# Fitting a minibinder to a helix of NESP55

How does a protein grip a surface with so little sticking out? This site on the target, neuroendocrine-specific Golgi family protein P55 (NESP55) from Pseudomonadota, centres on a helix rich in alanine and cysteine, with polar groups toward either end. A binder has to cover those short side chains while leaving the polar groups a partner or access to water.

The target sequence is: MHKYLVTFHKVVPDDSGHEHPAIQRQTVVSAHSEAAAACAAQALFCQTAGIVDWRMRADTCEVAELDGQAA

The starting minibinder, 93 residues long, is: SEEELKEMMIEVILEVLRENGFPEASKEEVREFFDFFPEVLSTLLMSFWRELAAQGEKRREIRREYARLIVMMFRAFLKERREEEERERRRHR

Every structure here is computed, and every effect on binding comes from calculation rather than experiment. Each mutant is made from, and compared with, the best design so far, called the template.

## The start and middle of the target helix

Is binding better after F36N? No, it is predicted to be worse. Phe36, on the binder's second helix, rests against target His32 and Ala36. With the smaller, polar asparagine, the binder cannot be placed reliably. Losing the ring's cover may be responsible, but there are no dependable new contacts to check.

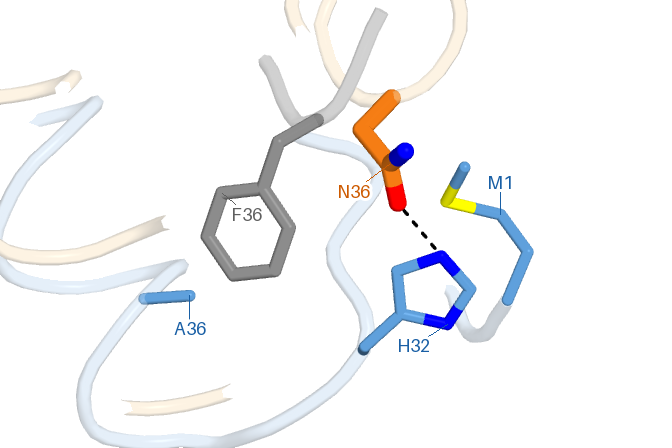
F36N beside target His32 and Ala36, with the old side chain gray, the new one orange and target residues blue. Each close-up shows one of several predicted models, with close polar atoms joined by dashes; the description keeps to bonds found in a majority of the models.

How does A76Q compare with the template? It probably outperforms it by a wide margin. Ala76, on the binder's fourth helix, touches only target Cys39, whereas glutamine also reaches Ala35. Elsewhere, backbone hydrogen bonds link binder Thr43 and Leu44 to target Gln47, while binder Ser47 and Tyr66 lose their packing there. Longer reach and a shift in seating may both contribute. A76Q is kept.

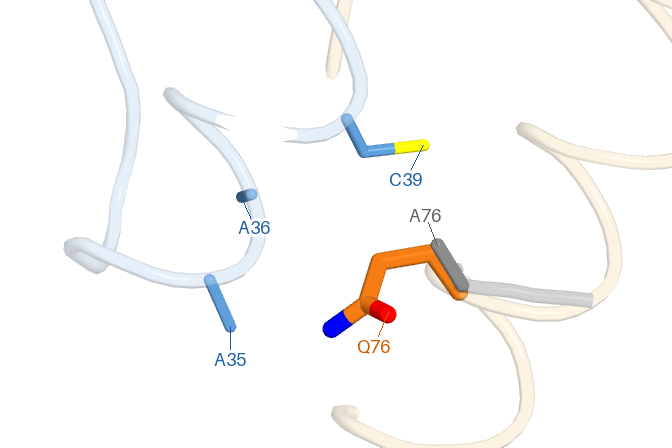
A76Q with target Ala35, Ala36 and Cys39.

Does M73Y strengthen binding? No, predicted binding gets far weaker. Met73, also on the binder's fourth helix, lies over target Cys39, Ala40 and Ala43 in the middle of the site. The tyrosine mutant has no trustworthy bound arrangement, suggesting that a rigid, hydroxyl-tipped ring cannot fit where flexible methionine does.

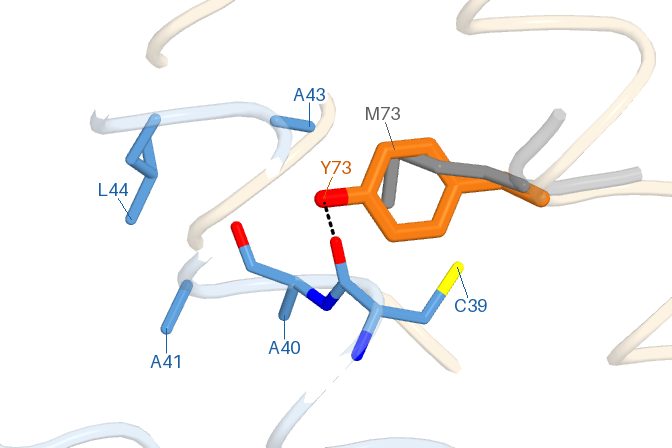
M73Y with target Cys39, Ala40 and Ala43.

## Around target Gln47 and the following loop

Where does E65R stand relative to the template? Ahead of it, by the prediction. Glu65, on the binder's fourth helix, has no lasting contact with the target, but arginine lies along the target loop at Gly50, Ile51 and Val52. These residues are uncharged, so the gain plausibly comes from arginine's length and hydrocarbon stem. The contacts around target Gln47 also revert to their starting pattern. E65R joins A76Q in the template.

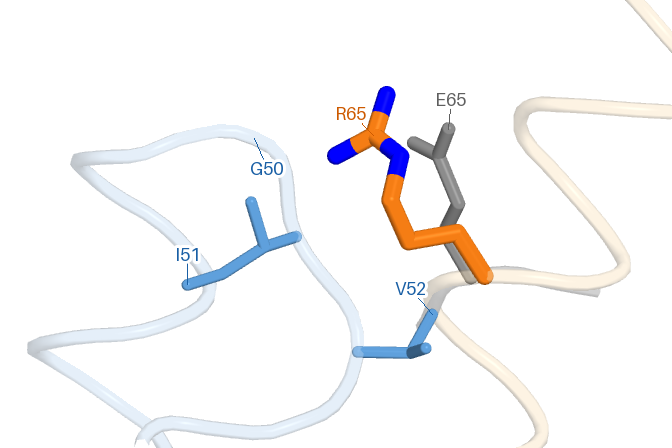
E65R with target Gly50, Ile51 and Val52.

Would L44E make the complex more or less stable? Far less stable, in the model. The binder's Leu44, on its third helix, sits against target Ala43 and Gln47. Glutamate gives up both and only grazes the target's own Leu44. A carboxylate is costly to pull out of water, and this patch appears to offer nothing in return.

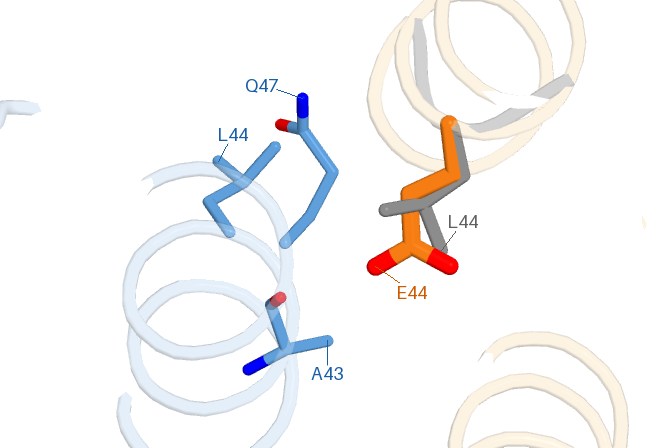
Binder mutation L44E with target Ala43, Leu44 and Gln47.

Would L69Y hurt how the binder sticks? No real effect is expected. Leu69, on the binder's fourth helix, meets target Cys46 and Gln47. Tyrosine keeps those contacts and adds hydrogen bonds to the backbone of target Cys46 and Ile51. Such bonds replace bonds to water, which may be why they bring no net gain. Leucine stays.

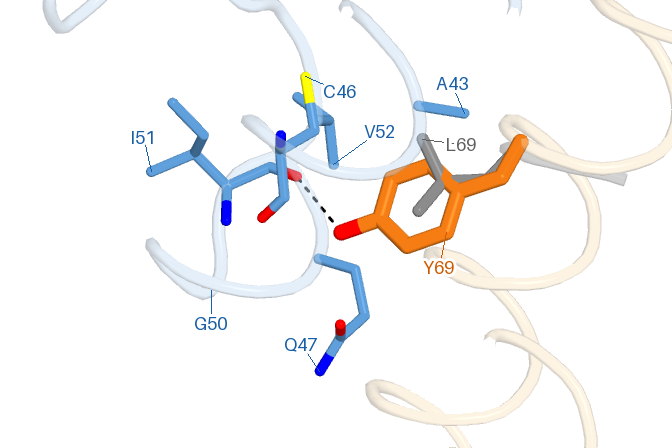
L69Y with target Cys46, Gln47 and Ile51.

## The edge by target His32 and Met1

Is binding better after F36N on the current template? Not better: it is predicted to be about unchanged. Asparagine trades the ring's contacts with target His32 and Ala36 for a hydrogen bond to His32. Binder Met72 and Met73 pick up target Gln42 and Ala40, respectively, while binder Pro38 leaves target Met1. The same mutation hurts the starting design, so the binder's Gln76 and Arg65 may now steady the complex enough to tolerate it. Phe36 remains.

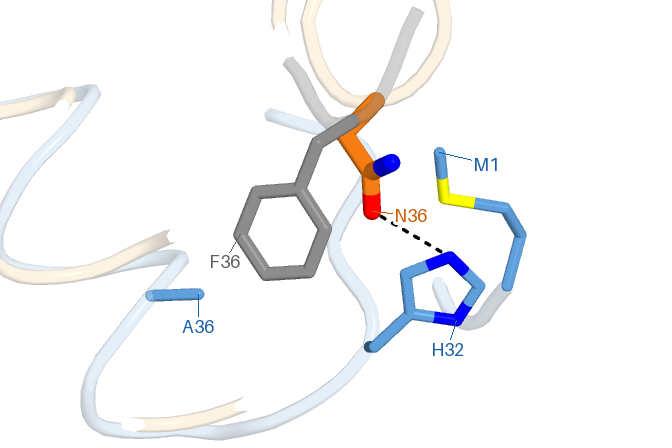
F36N with target Met1, His32 and Ala36.

Does P38I tighten the binder's hold? No, computed binding stays about the same. Pro38, at the start of the binder's third helix, touches target Met1. Isoleucine finds no regular partner, while binder Phe37 gains target Cys39. The Met1 contact therefore looks dispensable.

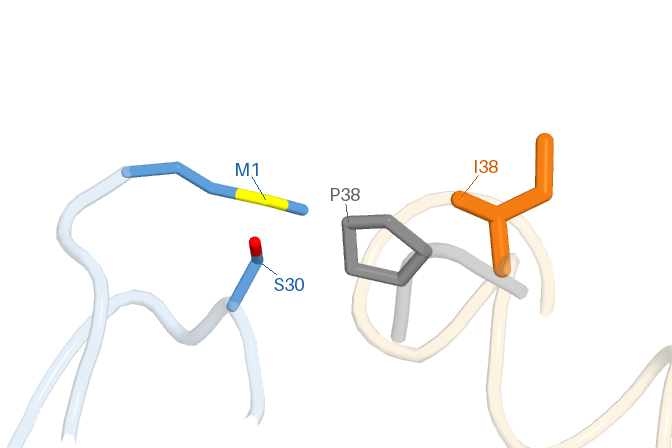
P38I with target Met1 and Ser30.

## Across target Cys39 and Ala43

Where does the M73R mutant stand? Far behind the template in predicted binding. The binder's methionine covers target Cys39 and Ala43, and with arginine no convincing complex emerges. The likely trouble is a large, charged group confined against a nonpolar surface.

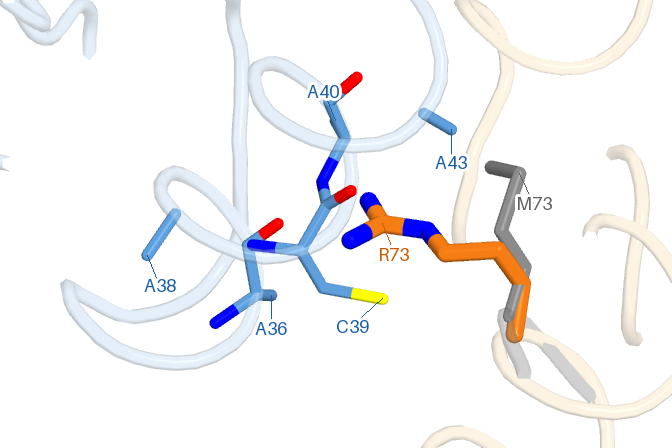
M73R overlaid on the template's pose, with target Cys39, Ala40 and Ala43.

With M73K, would the complex be more or less stable? It is predicted to be far less stable. Lysine is unbranched and flexible like methionine, yet putting it opposite target Cys39 and Ala43 again leaves the binder's position uncertain. With the tyrosine and arginine results, this suggests that the spot rejects polar tips, whatever part size also plays.

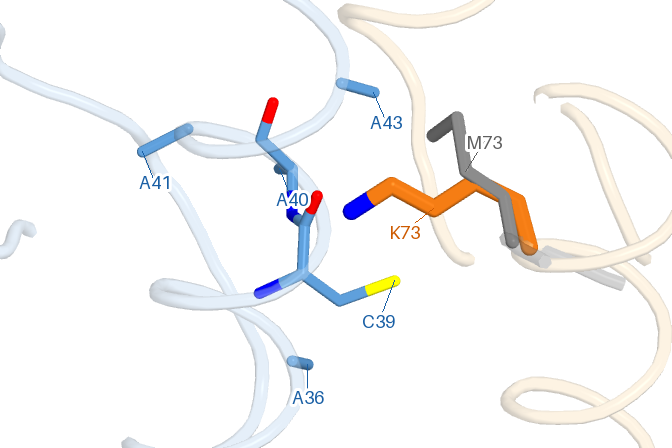
M73K overlaid on the template's pose, with target Cys39, Ala40 and Ala43.

Would F36A+M72H+Q76M+E80L hurt binding? Yes, it is predicted to hurt badly. Binder position 36 lets go of target His32 and Ala36, and position 72 of Cys39 and Ala43. The binder's new Met76 keeps target Cys39 but loses Ala35, while its Leu80 trades a hydrogen bond to target Ser33 for contact with Ala35 and Ala36. Binder Phe37 gains target Cys39. The losses seem to outweigh the gains, but no single mutation can be blamed.

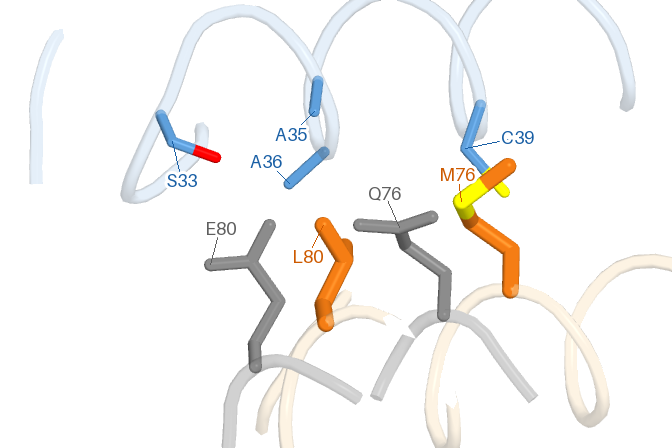
E80L and Q76M with target Ser33, Ala35, Ala36 and Cys39.

## The rim and the surface beyond it

Is binding better after S47G, or not? It is modelled as about unchanged. Ser47, on the binder's third helix, leans on target Gln47 and hydrogen-bonds to it, whereas glycine hardly reaches it. Gln47 also loses contact with binder Leu69, but gains backbone hydrogen bonds with binder Thr43 and Leu44 and a hydrogen bond with Tyr66, which may compensate. The template is unchanged.

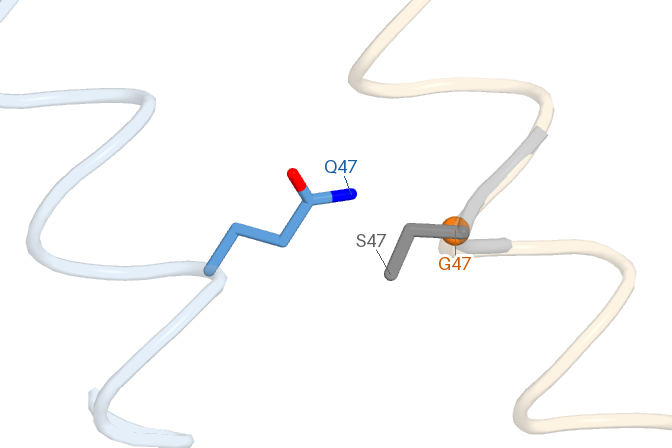
Binder mutation S47G with target Gln47.

How does F36I measure up against the template? It probably underperforms it. Isoleucine keeps target His32 but loses Ala36, while binder Pro38 loses target Met1 and binder Met72 gains target Gln42. Asparagine also loses Ala36 on this template and is tolerated, so perhaps isoleucine suffers from offering neither a broad ring nor a hydrogen bond.

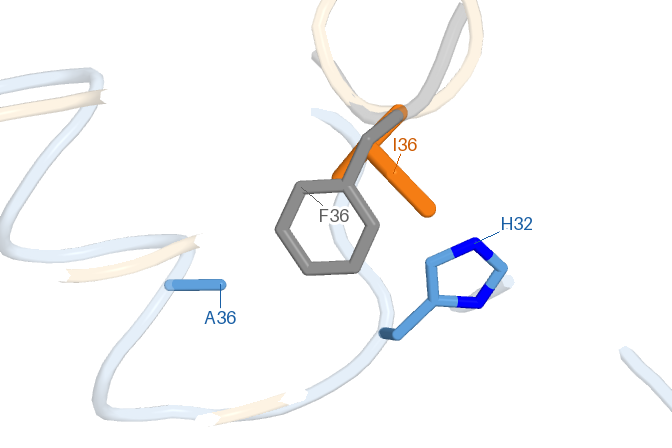
F36I with target His32 and Ala36.

Does R60E strengthen binding? No, the prediction stays about the same. Neither arginine nor glutamate at this position on the binder's fourth helix keeps in touch with the target, which presumably explains why reversing the charge matters so little.

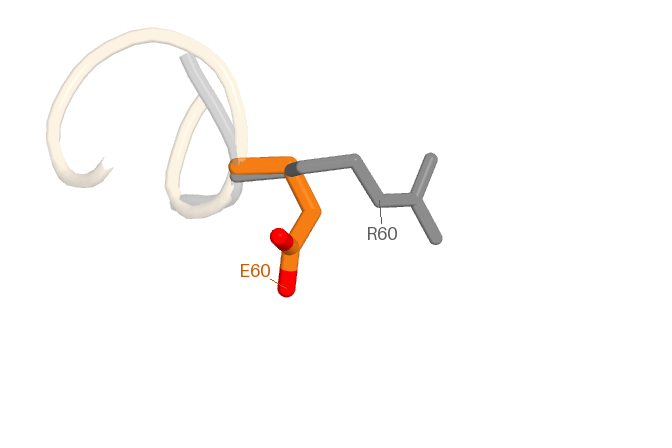
R60E, with no target residue near enough to draw.

Where does R82E rank for binding? Level with the template, as computed. This charge reversal lies toward the other end of the same binder helix, and again neither side chain engages the target.

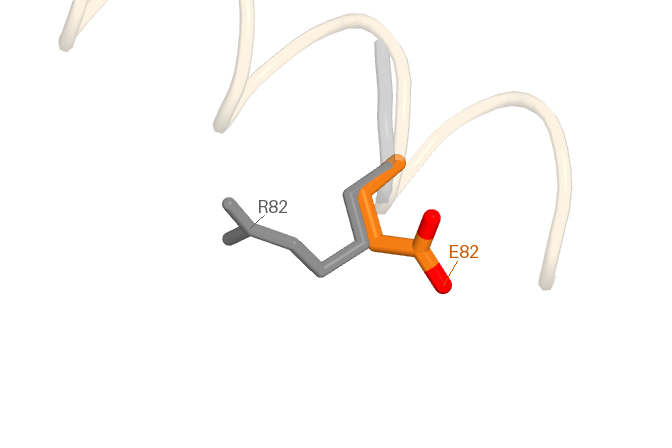
R82E, with no target residue close enough to show.

Would E80W leave the complex more or less stable? About equally stable, in the model. Binder Glu80 hydrogen-bonds to target Ser33. Tryptophan instead rests against target His32, and binder Gln76 adds target Ala36. It looks like an even exchange of a polar bond for packing, and Glu80 stays.

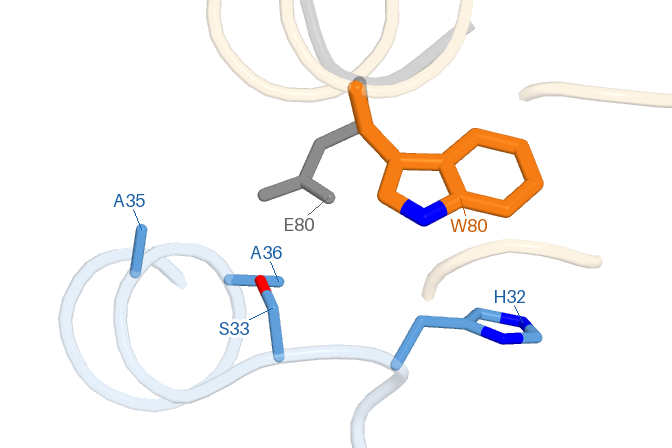
E80W with target His32, Ser33 and Ala36.

## From the target helix to Val52

Would E3Q+V40A+S47G+R68P hurt how the binder sticks? Likely not: no real effect is predicted. Shortening binder Val40 keeps target Ala40 but loses target Leu44. Binder Arg68 lies against target Val52, which proline only brushes, and binder position 3 makes no steady contact either way. With glycine at binder position 47, target Gln47 again bonds with binder Thr43, Leu44 and Tyr66, while that Leu44 loses target Ala43. Proline usually strains a helix, so opposing effects may be hidden here. The set is not adopted.

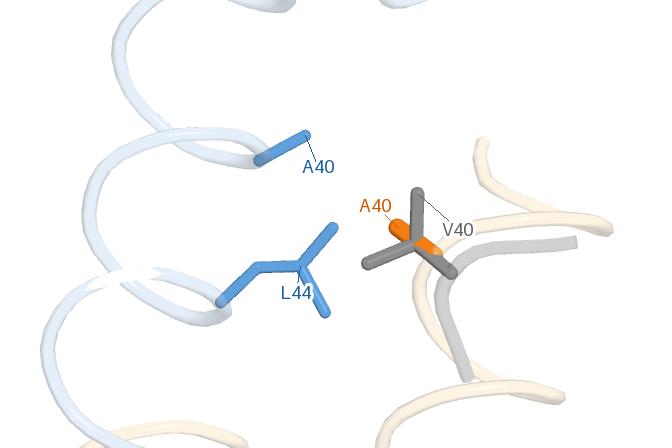
Binder mutation V40A with target Ala40 and Leu44.

Is binding better after S47G+R68A+M73L+R93Q? Yes, it is predicted to be better, and all four are kept. Binder Leu73 covers target Cys39 and Ala43 as methionine does, binder Ala68 still meets target Val52, and position 93 stays out of contact. Glycine gives up serine's hydrogen bond to target Gln47, which bonds with binder Thr43 and Tyr66 instead. Binder Met72 gains target Gln42, while binder Leu44 and Arg65 lose target Ala43 and Ile51, respectively.

Leucine has less flexibility to lose than methionine, and alanine favors a helix, so either might help. S47G alone is neutral, and the other mutations are not tested separately, so the credit belongs to the combination.

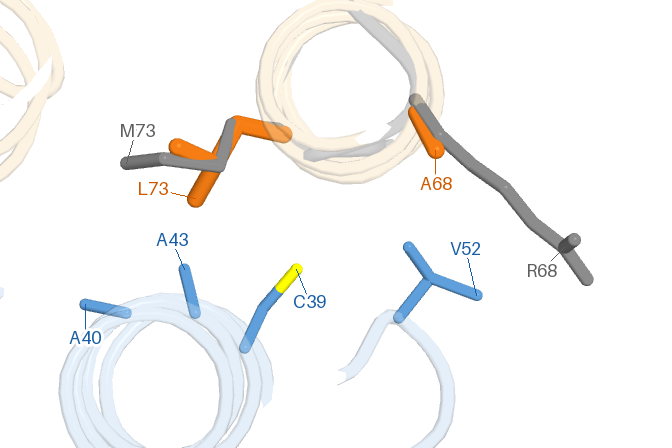
M73L and R68A with target Cys39, Ala40, Ala43 and Val52.

## The whole interface

The best design carries S47G+E65R+R68A+M73L+A76Q+R93Q. Its interface is modelled with confidence, and its predicted binding is far better than that of the start.

Its sequence is: SEEELKEMMIEVILEVLRENGFPEASKEEVREFFDFFPEVLSTLLMGFWRELAAQGEKRREIRRRYAALIVMLFRQFLKERREEEERERRRHQ

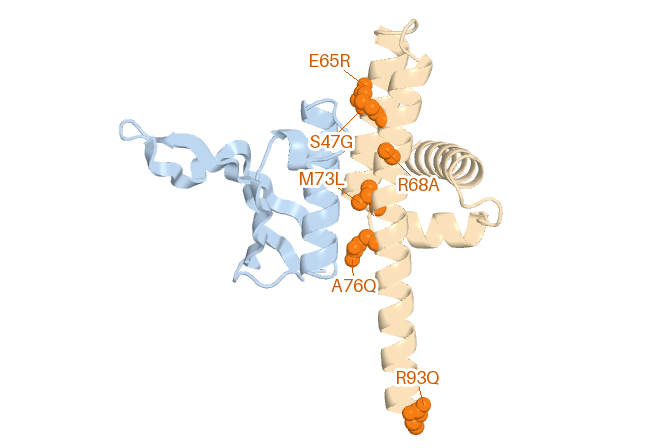
The final complex, with the target pale blue, the binder pale orange and side chains that differ from the start as orange spheres.

What does this target want? At the centre, the predictions favor nonpolar binder side chains: leucine or methionine at 73, over target Cys39 and Ala43, and leucine at 44. Binder Phe37, Val40, Leu69 and Met72 complete that surface. At the ends they favor reach, with glutamine at 76 extending to target Ala35 and arginine at 65 lying along the target loop. Phenylalanine is the most dependable choice tried at binder position 36, and target Gln47 appears content with more than one set of hydrogen-bond partners.

The predictions argue against tyrosine, arginine or lysine at binder position 73, glutamate at 44 and isoleucine at 36. They give little reason to reverse charges away from the interface, or to assume that an extra hydrogen bond means a tighter complex.